Mutations in a helical minibinder directed at the Matrin-3 RRM domain

The starting design was a 91-residue minibinder that laid its second and third helices across the β-sheet and adjoining loops of the RNA recognition motif (RRM) domain of mouse Matrin-3.

Target sequence: RVVHIMDFQRGKNLRYQLLQLVEPFGVISNHLILNKINEAFIEMATTEDAQAAVDYYTTTPALVFGKPVRVHLSQK

Starting design: QSMDEILLDAFRRAARRYRNDPAVPESIKRDLRSARAIYRILLAELDAQARSASARERRRVRRERRKIRDAMADLLNNLLAAIEEARRRHQ

Predicted structure:
Amino acid sequence: RVVHIMDFQRGKNLRYQLLQLVEPFGVISNHLILNKINEAFIEMATTEDAQAAVDYYTTTPALVFGKPVRVHLSQK
Amino acid sequence: QSMDEILLDAFRRAARRYRNDPAVPESIKRDLRSARAIYRILLAELDAQARSASARERRRVRRERRKIRDAMADLLNNLLAAIEEARRRHQ
């Protein structure tokens, strides 16, 4: 139930930008930004919500500060 | 006890220690709790991957586990430093 986001640029309001990518798909339980490795992890309330977000960004580019980022489920 | 479990417990202890400290910003208290919650999930997922993995995949899992642990340790150190600074200013 965790969305894994990579390849984003640092910037003002990065936390907000990342959370906005997944907010349309459900309730966010927790989030974590690991600046050392430039990766983020967002826990959704359900696995279905996390999967919906990932499926959407398979066909529609996920953009942070106008640049594409990778959006996956954390490993099963 | 593995190094990952020691680090996970360090987040738990820090969250409990500073939970009611008025000098510590609520954002830092939330970050400690969120980091612990997500780290637990990631470790459980990596454990599941390792149980059914080929030798090649077990090596990948070990690399990923180390990468995340190093990043989590860095985060904890930064949060603890921020706590110390916040408590100093409060005095």

On helix 2, binder I38, I41 and L42 covered the sheet around target V2, L32 and F41. Binder S34 and E45 hydrogen-bonded to target N30 and S74, respectively, and binder D31 formed a salt bridge with R15 on a target helix. Helix 3 lay along target L32, L34, K36 and I37, with binder K67 paired to target E39.

All structures and binding effects were predictions from computer models of the interface, not measurements. Each variant was built on, and compared with, the best design so far, called the incumbent.

Variant 1. The binder mutations I41->W, E45->L and A71->L together ranked far worse than the starting design. Binder I41 had rested against target V2 and E43, and binder A71 against target L34 and I37, so larger side chains may have crowded both sites. Leucine also could not supply the hydrogen bond from binder E45 to target S74. No reliable pose emerged against which to check these explanations.

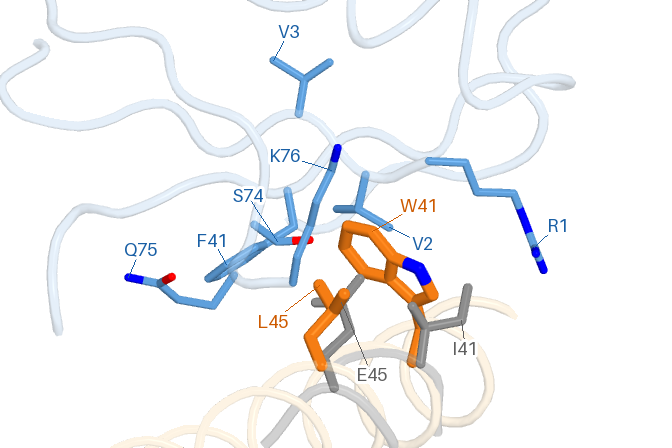
Binder I41->W and E45->L overlaid on the earlier pose, with old side chains gray, new ones orange and target residues, including V2, F41 and S74, blue. Throughout, dashed lines are the polar contacts of just the one model drawn; the text counts only contacts that most of the models share.

Variant 2. A37->P with I41->M gave a large predicted loss, and the binder could not be placed with confidence. Binder A37 had only grazed target N30, but proline lacks a backbone amide hydrogen and may have distorted helix 2. Methionine also replaced the compact, branched isoleucine beside target V2 and E43 with a more flexible chain.

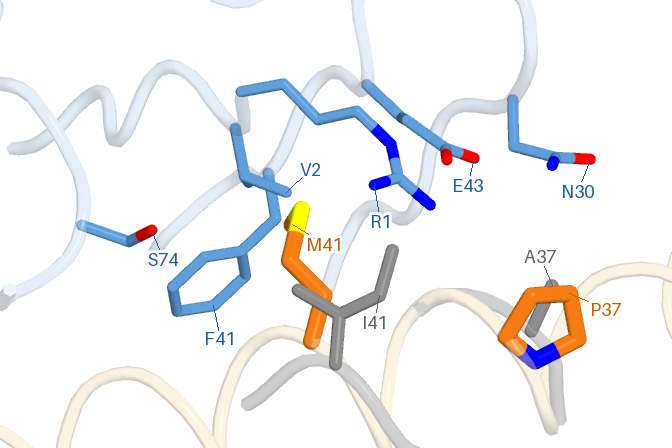
Binder I41->M and A37->P overlaid on the earlier pose, near target V2, N30 and E43.

Variant 3. The combination I41->T, L42->F and A71->L was strongly disfavored by the calculation, leaving the pose uncertain. Threonine offered less nonpolar surface to target V2. Meanwhile, the side chains that had met target F41 (binder L42) and target L34 and I37 (binder A71) both grew, possibly beyond the available space.

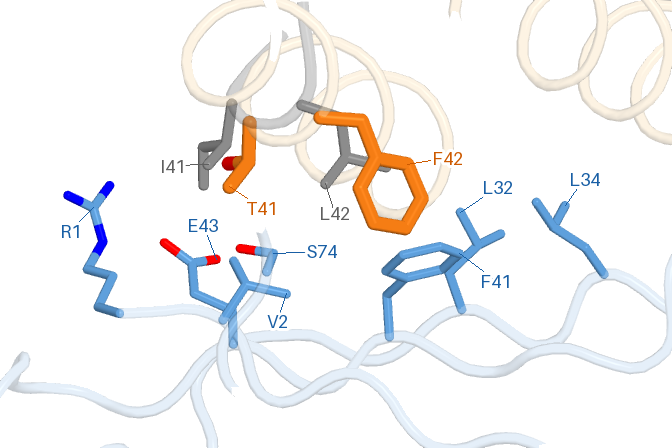
Binder I41->T and L42->F overlaid on the earlier pose, near target V2, F41 and E43.

Variant 4. A35->M, I41->V and D74->E ranked much lower and yielded no dependable pose. Binder A35 had lain at the fringe of target L32, where methionine might not fit, and glutamate lengthened the acid that had touched target K36. Valine shortened the side chain facing target V2. The repeated losses suggested a preference for isoleucine at binder position 41, although it had never been mutated alone.

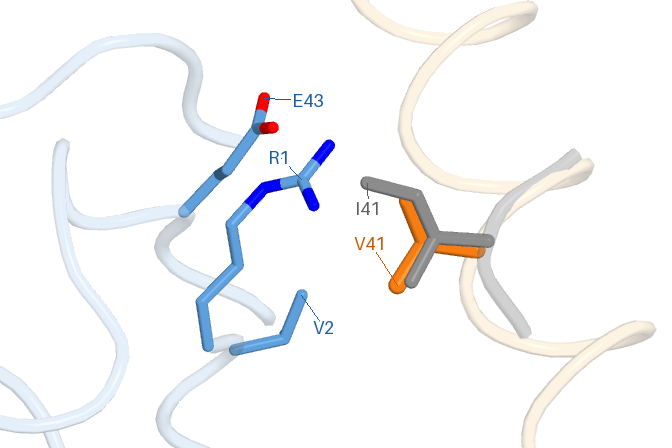
Binder I41->V overlaid on the earlier pose, beside target R1, V2 and E43.

Variant 5. S27->E, E57->R and L75->Q ranked better, and this variant became the incumbent. Binder S27 had made no lasting contact, whereas glutamate formed a salt bridge with target R15. Binder L75 had only brushed target L32 and L34; glutamine lay against both and hydrogen-bonded to the backbone of target I33, as an amide can at an exposed strand edge. Binder position 57 stayed off the interface. Elsewhere, binder S34 gained a hydrogen bond to the backbone of target H31, and binder I68 met target F41. The new polar contacts plausibly helped, but their shares could not be separated.

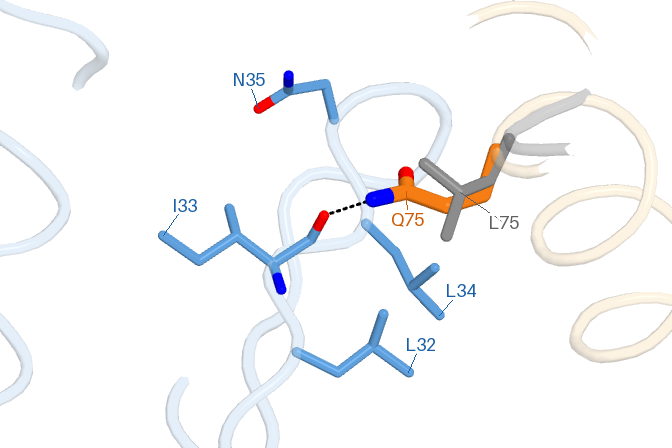
Binder L75->Q beside target L32, I33, L34 and N35.

Variant 6. For I38->V, E45->R and I68->G, the predicted effect was strongly negative, with no trustworthy pose. Binder I38 had spanned target N30, H31, L32 and F41, and binder I68 had also touched target F41, so shortening both probably left this hydrophobic patch poorly covered. Glycine also tends to destabilize helices. Arginine reversed the charge of the binder residue that had hydrogen-bonded to target S74.

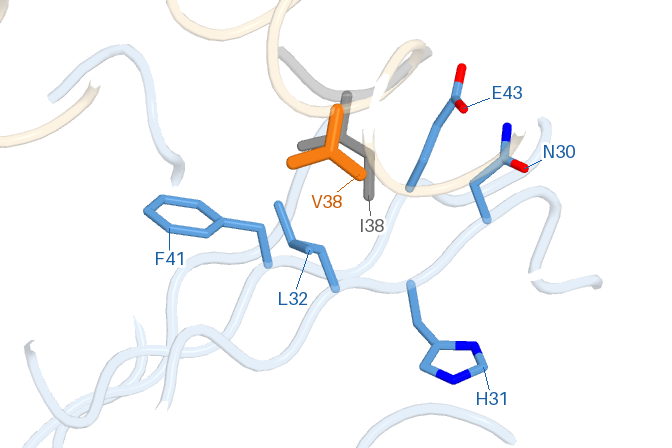
Binder I38->V overlaid on the earlier pose, among target N30, H31, L32 and F41.

Variant 7. N20->R and L46->F produced a predicted gain, and both were carried forward. Neither binder position, the first in a loop and the second in helix 2, made sustained contact with the target before or after mutation. The contacts therefore did not explain the result.

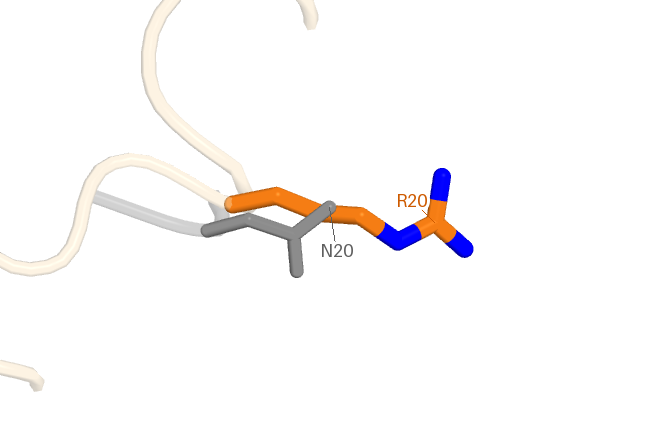
Binder N20->R, with no target residue close enough to be drawn.

Variant 8. With Q49->K, K67->M and D74->I, the design ranked far below the incumbent and its placement was unresolved. Methionine could not retain the salt bridge from binder K67 to target E39, and isoleucine removed the negative charge beside target K36. Lysine added a positive charge where binder Q49 had touched target Q75. A poorer charge match with the target was one plausible cause.

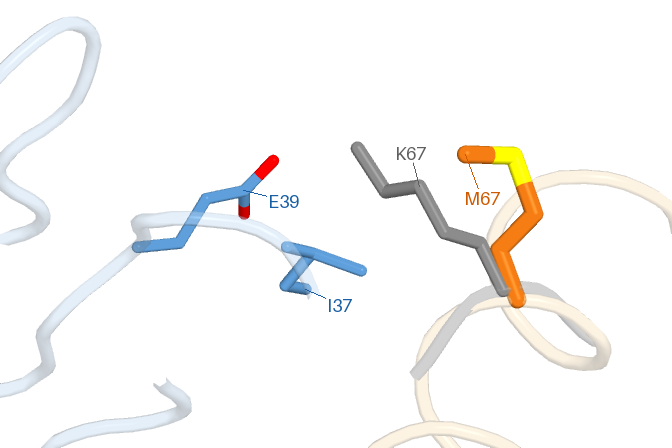
Binder K67->M overlaid on the earlier pose, beside target I37 and E39.

Variant 9. R30->S, E45->Q and E64->I ranked worse. Glutamine at binder position 45 kept the hydrogen bond to target S74 but lost contact with target Q75. Isoleucine removed the like-charge pairing of binder E64 with target E39 without forming a contact of its own, and binder position 30 engaged the target in neither form. Relieving the apparent repulsion was thus not enough to improve this combination.

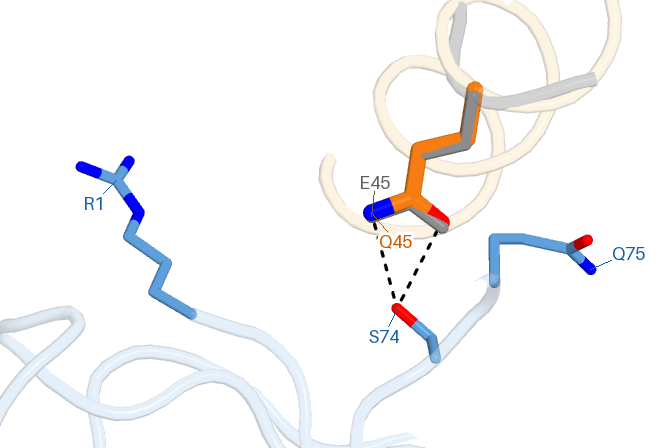
Binder E45->Q near target R1, S74 and Q75.

Variant 10. A large predicted loss followed A35->G and A55->L, and no pose was well supported. Binder A35 had made only marginal contact with target L32, and binder A55 had made no stable contact, so the interface offered little explanation. Glycine may have loosened helix 2 near the residues that covered the sheet.

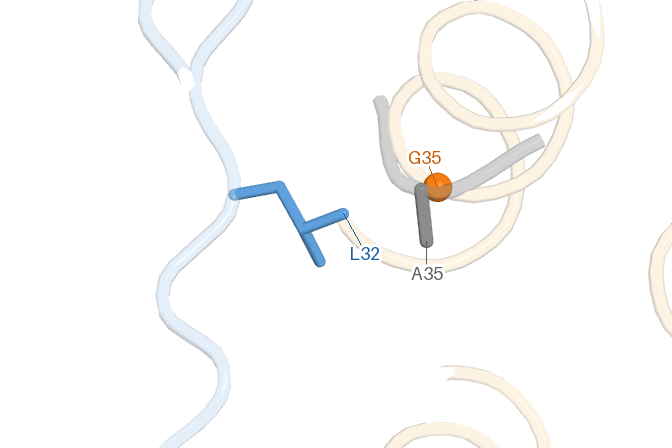
Binder A35->G overlaid on the earlier pose, beside target L32.

Variant 11. A37->I, L42->Q and K67->R ranked far lower. The binder adopted a different pose, in which none of the mutated residues held a contact with the target. Lost were the light touch of binder A37 on target N30, the contact of binder L42 with target F41, and those of binder K67 with target I37 and E39. Placing polar glutamine against an aromatic ring was a plausible, unisolated cause of the shift.

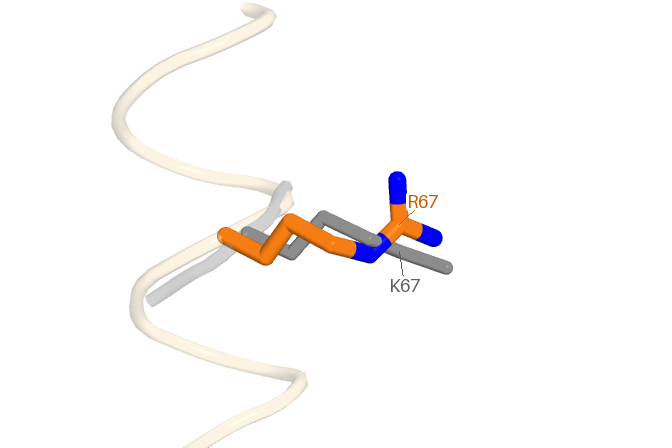
Binder K67->R, with the old binder overlaid on the new pose and no target residue close enough to be drawn.

Variant 12. The calculation strongly disfavored E27->S with I38->V and settled on no clear pose. Returning binder position 27 to serine removed its salt bridge with target R15, while valine reduced the side chain lying over target L32 and F41. Variant 6 had also carried I38->V and ranked far worse, which cast suspicion on it without isolating it.

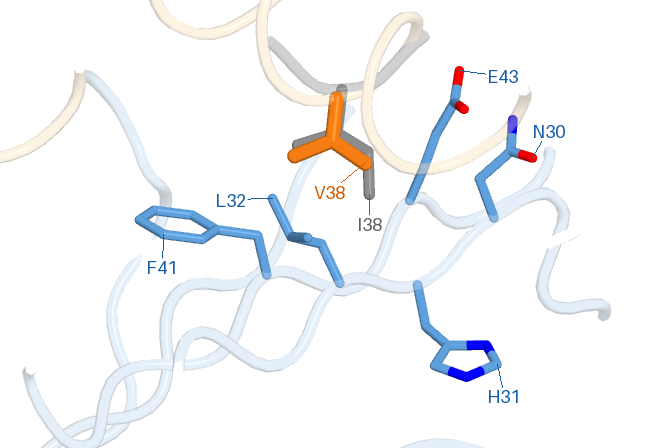
Binder I38->V overlaid on the earlier pose, near target N30, H31, L32 and F41.

Variant 13. S34->Y, Q49->M and E64->L had a large negative predicted effect, and the complex was not reliably modelled. Binder S34 had sat close against target N30 and hydrogen-bonded to it, a geometry that the much larger tyrosine was unlikely to reproduce. The other mutations put nonpolar side chains beside target Q75 and E39, where they could offer no polar pairing.

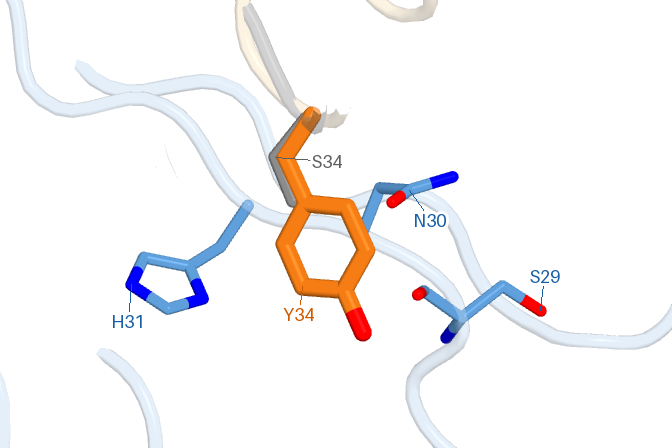
Binder S34->Y overlaid on the earlier pose, beside target S29, N30 and H31.

Variant 14. A44->E, A71->G and Q75->A ranked about level with the incumbent, which was retained. Binder position 44 remained off the interface. Glycine at binder position 71 only skimmed target L34 and I37. Alanine at binder position 75 lost the hydrogen bond to the backbone of target I33 and kept just a faint contact with target L34. These helix 3 contacts therefore appeared dispensable, unless the new glutamate had offset their loss.

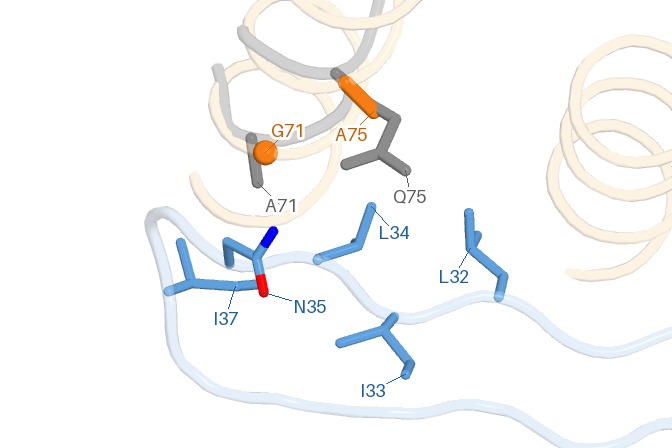
Binder Q75->A and A71->G near target L32, I33, L34 and I37.

Variant 15. Q49->L, K67->E and Q75->L resulted in a predicted loss. Leucine at binder position 49 still touched target Q75. Glutamate at binder position 67 still met target I37, but now faced target E39 with a like charge instead of a salt bridge. Leucine at binder position 75 gave up the hydrogen bond to the backbone of target I33 and scarcely reached target L32 and L34. Since variant 14 had tolerated losing that bond, the charge reversal seemed the likelier cause.

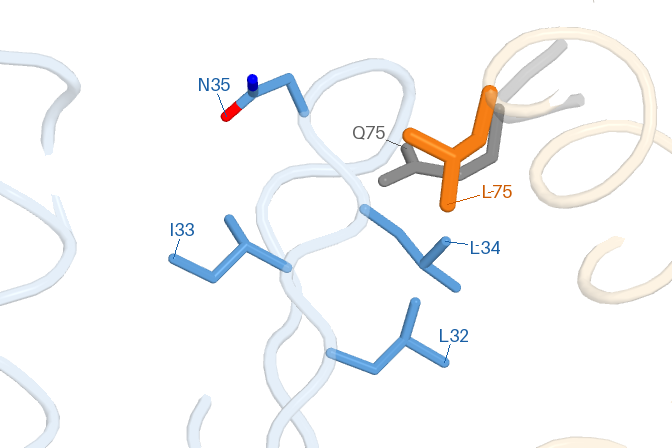
Binder Q75->L beside target L32, I33, L34 and N35.

Variant 16. A37->Q, K67->R and M72->V ranked higher and were carried into a new incumbent. Glutamine made fuller contact with target N30 than alanine had. Arginine kept the salt bridge with target E39 but left target I37, and valine kept contact with target L34 but left target L32. Binder E27 also came to rest against target R15, while binder Q75 lost its contacts with target L32, I33 and L34. Closer contact along helix 2 may have outweighed these losses. The presence of K67->R here suggested that it had not by itself caused the result of variant 11.

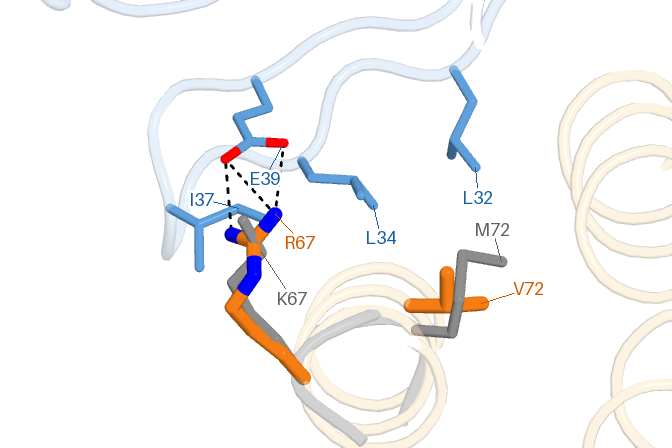
Binder K67->R and M72->V near target L32, L34, I37 and E39.

Variant 17. S34->D, Q49->D and A71->V ranked far worse, without a credible pose. Binder S34 had hydrogen-bonded to target N30 and to the backbone of target H31; aspartate introduced a charge there and removed the hydroxyl donor. Valine added bulk against target L34 and I37, as leucine had in variants 1 and 3. Binder Q49 had by then been only marginally in contact with target Q75.

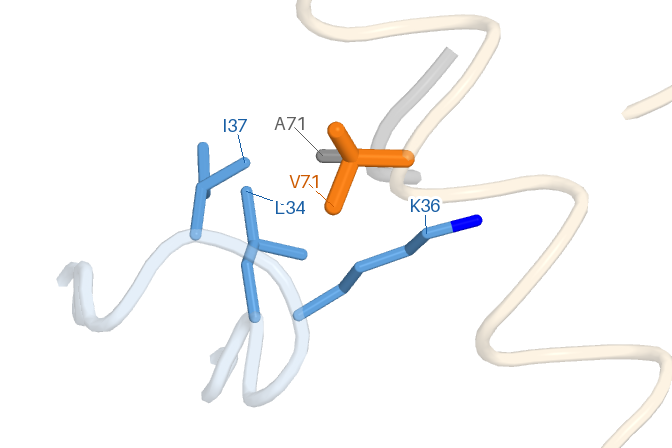
Binder A71->V beside target L34, K36 and I37.

The best design overall was variant 16, which ranked far better than the starting design and had a confidently predicted interface. It carried N20->R, S27->E, A37->Q, L46->F, E57->R, K67->R, M72->V and L75->Q, with binder Q75 hydrogen-bonded to target N35 in the final model.

Final design: QSMDEILLDAFRRAARRYRRDPAVPEEIKRDLRSARQIYRILLAEFDAQARSASARRRRRVRRERRRIRDAVADQLNNLLAAIEEARRRHQ

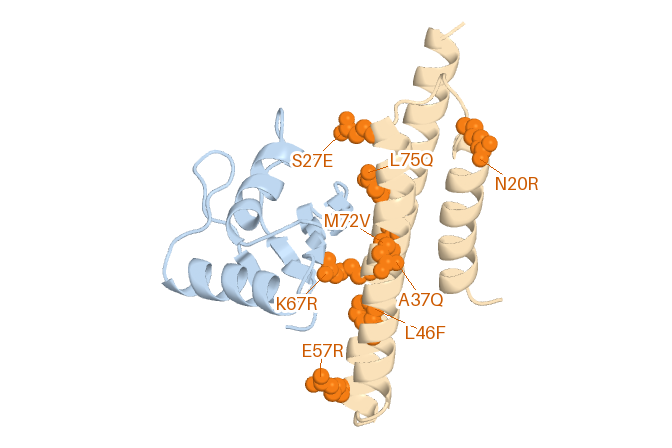
The final complex, with the target pale blue, the binder pale orange and side chains that differ from the start shown as orange spheres.

Because mutations were always combined, the preferences at single positions remained inferences. The predictions favored a closely fitted aliphatic center, with binder I38, L42 and I68 around target F41 and binder I41 against target V2. Along the target's L32–I37 edge, they favored a small residue at binder position 71 and accepted valine at 72, while the contacts of position 75 appeared less important.

Around that center, the predictions favored matched polar groups: binder E27 and D31 facing target R15, a small hydroxyl at binder position 34 and glutamine at 37 beside target N30, binder E45 at target S74, a positive charge at binder position 67 opposite target E39, and binder D74 beside target K36. They disfavored combinations that resized the central hydrophobic residues or made them polar, enlarged binder position 34 or 71, put proline or glycine into helix 2, or removed the positive charge facing target E39.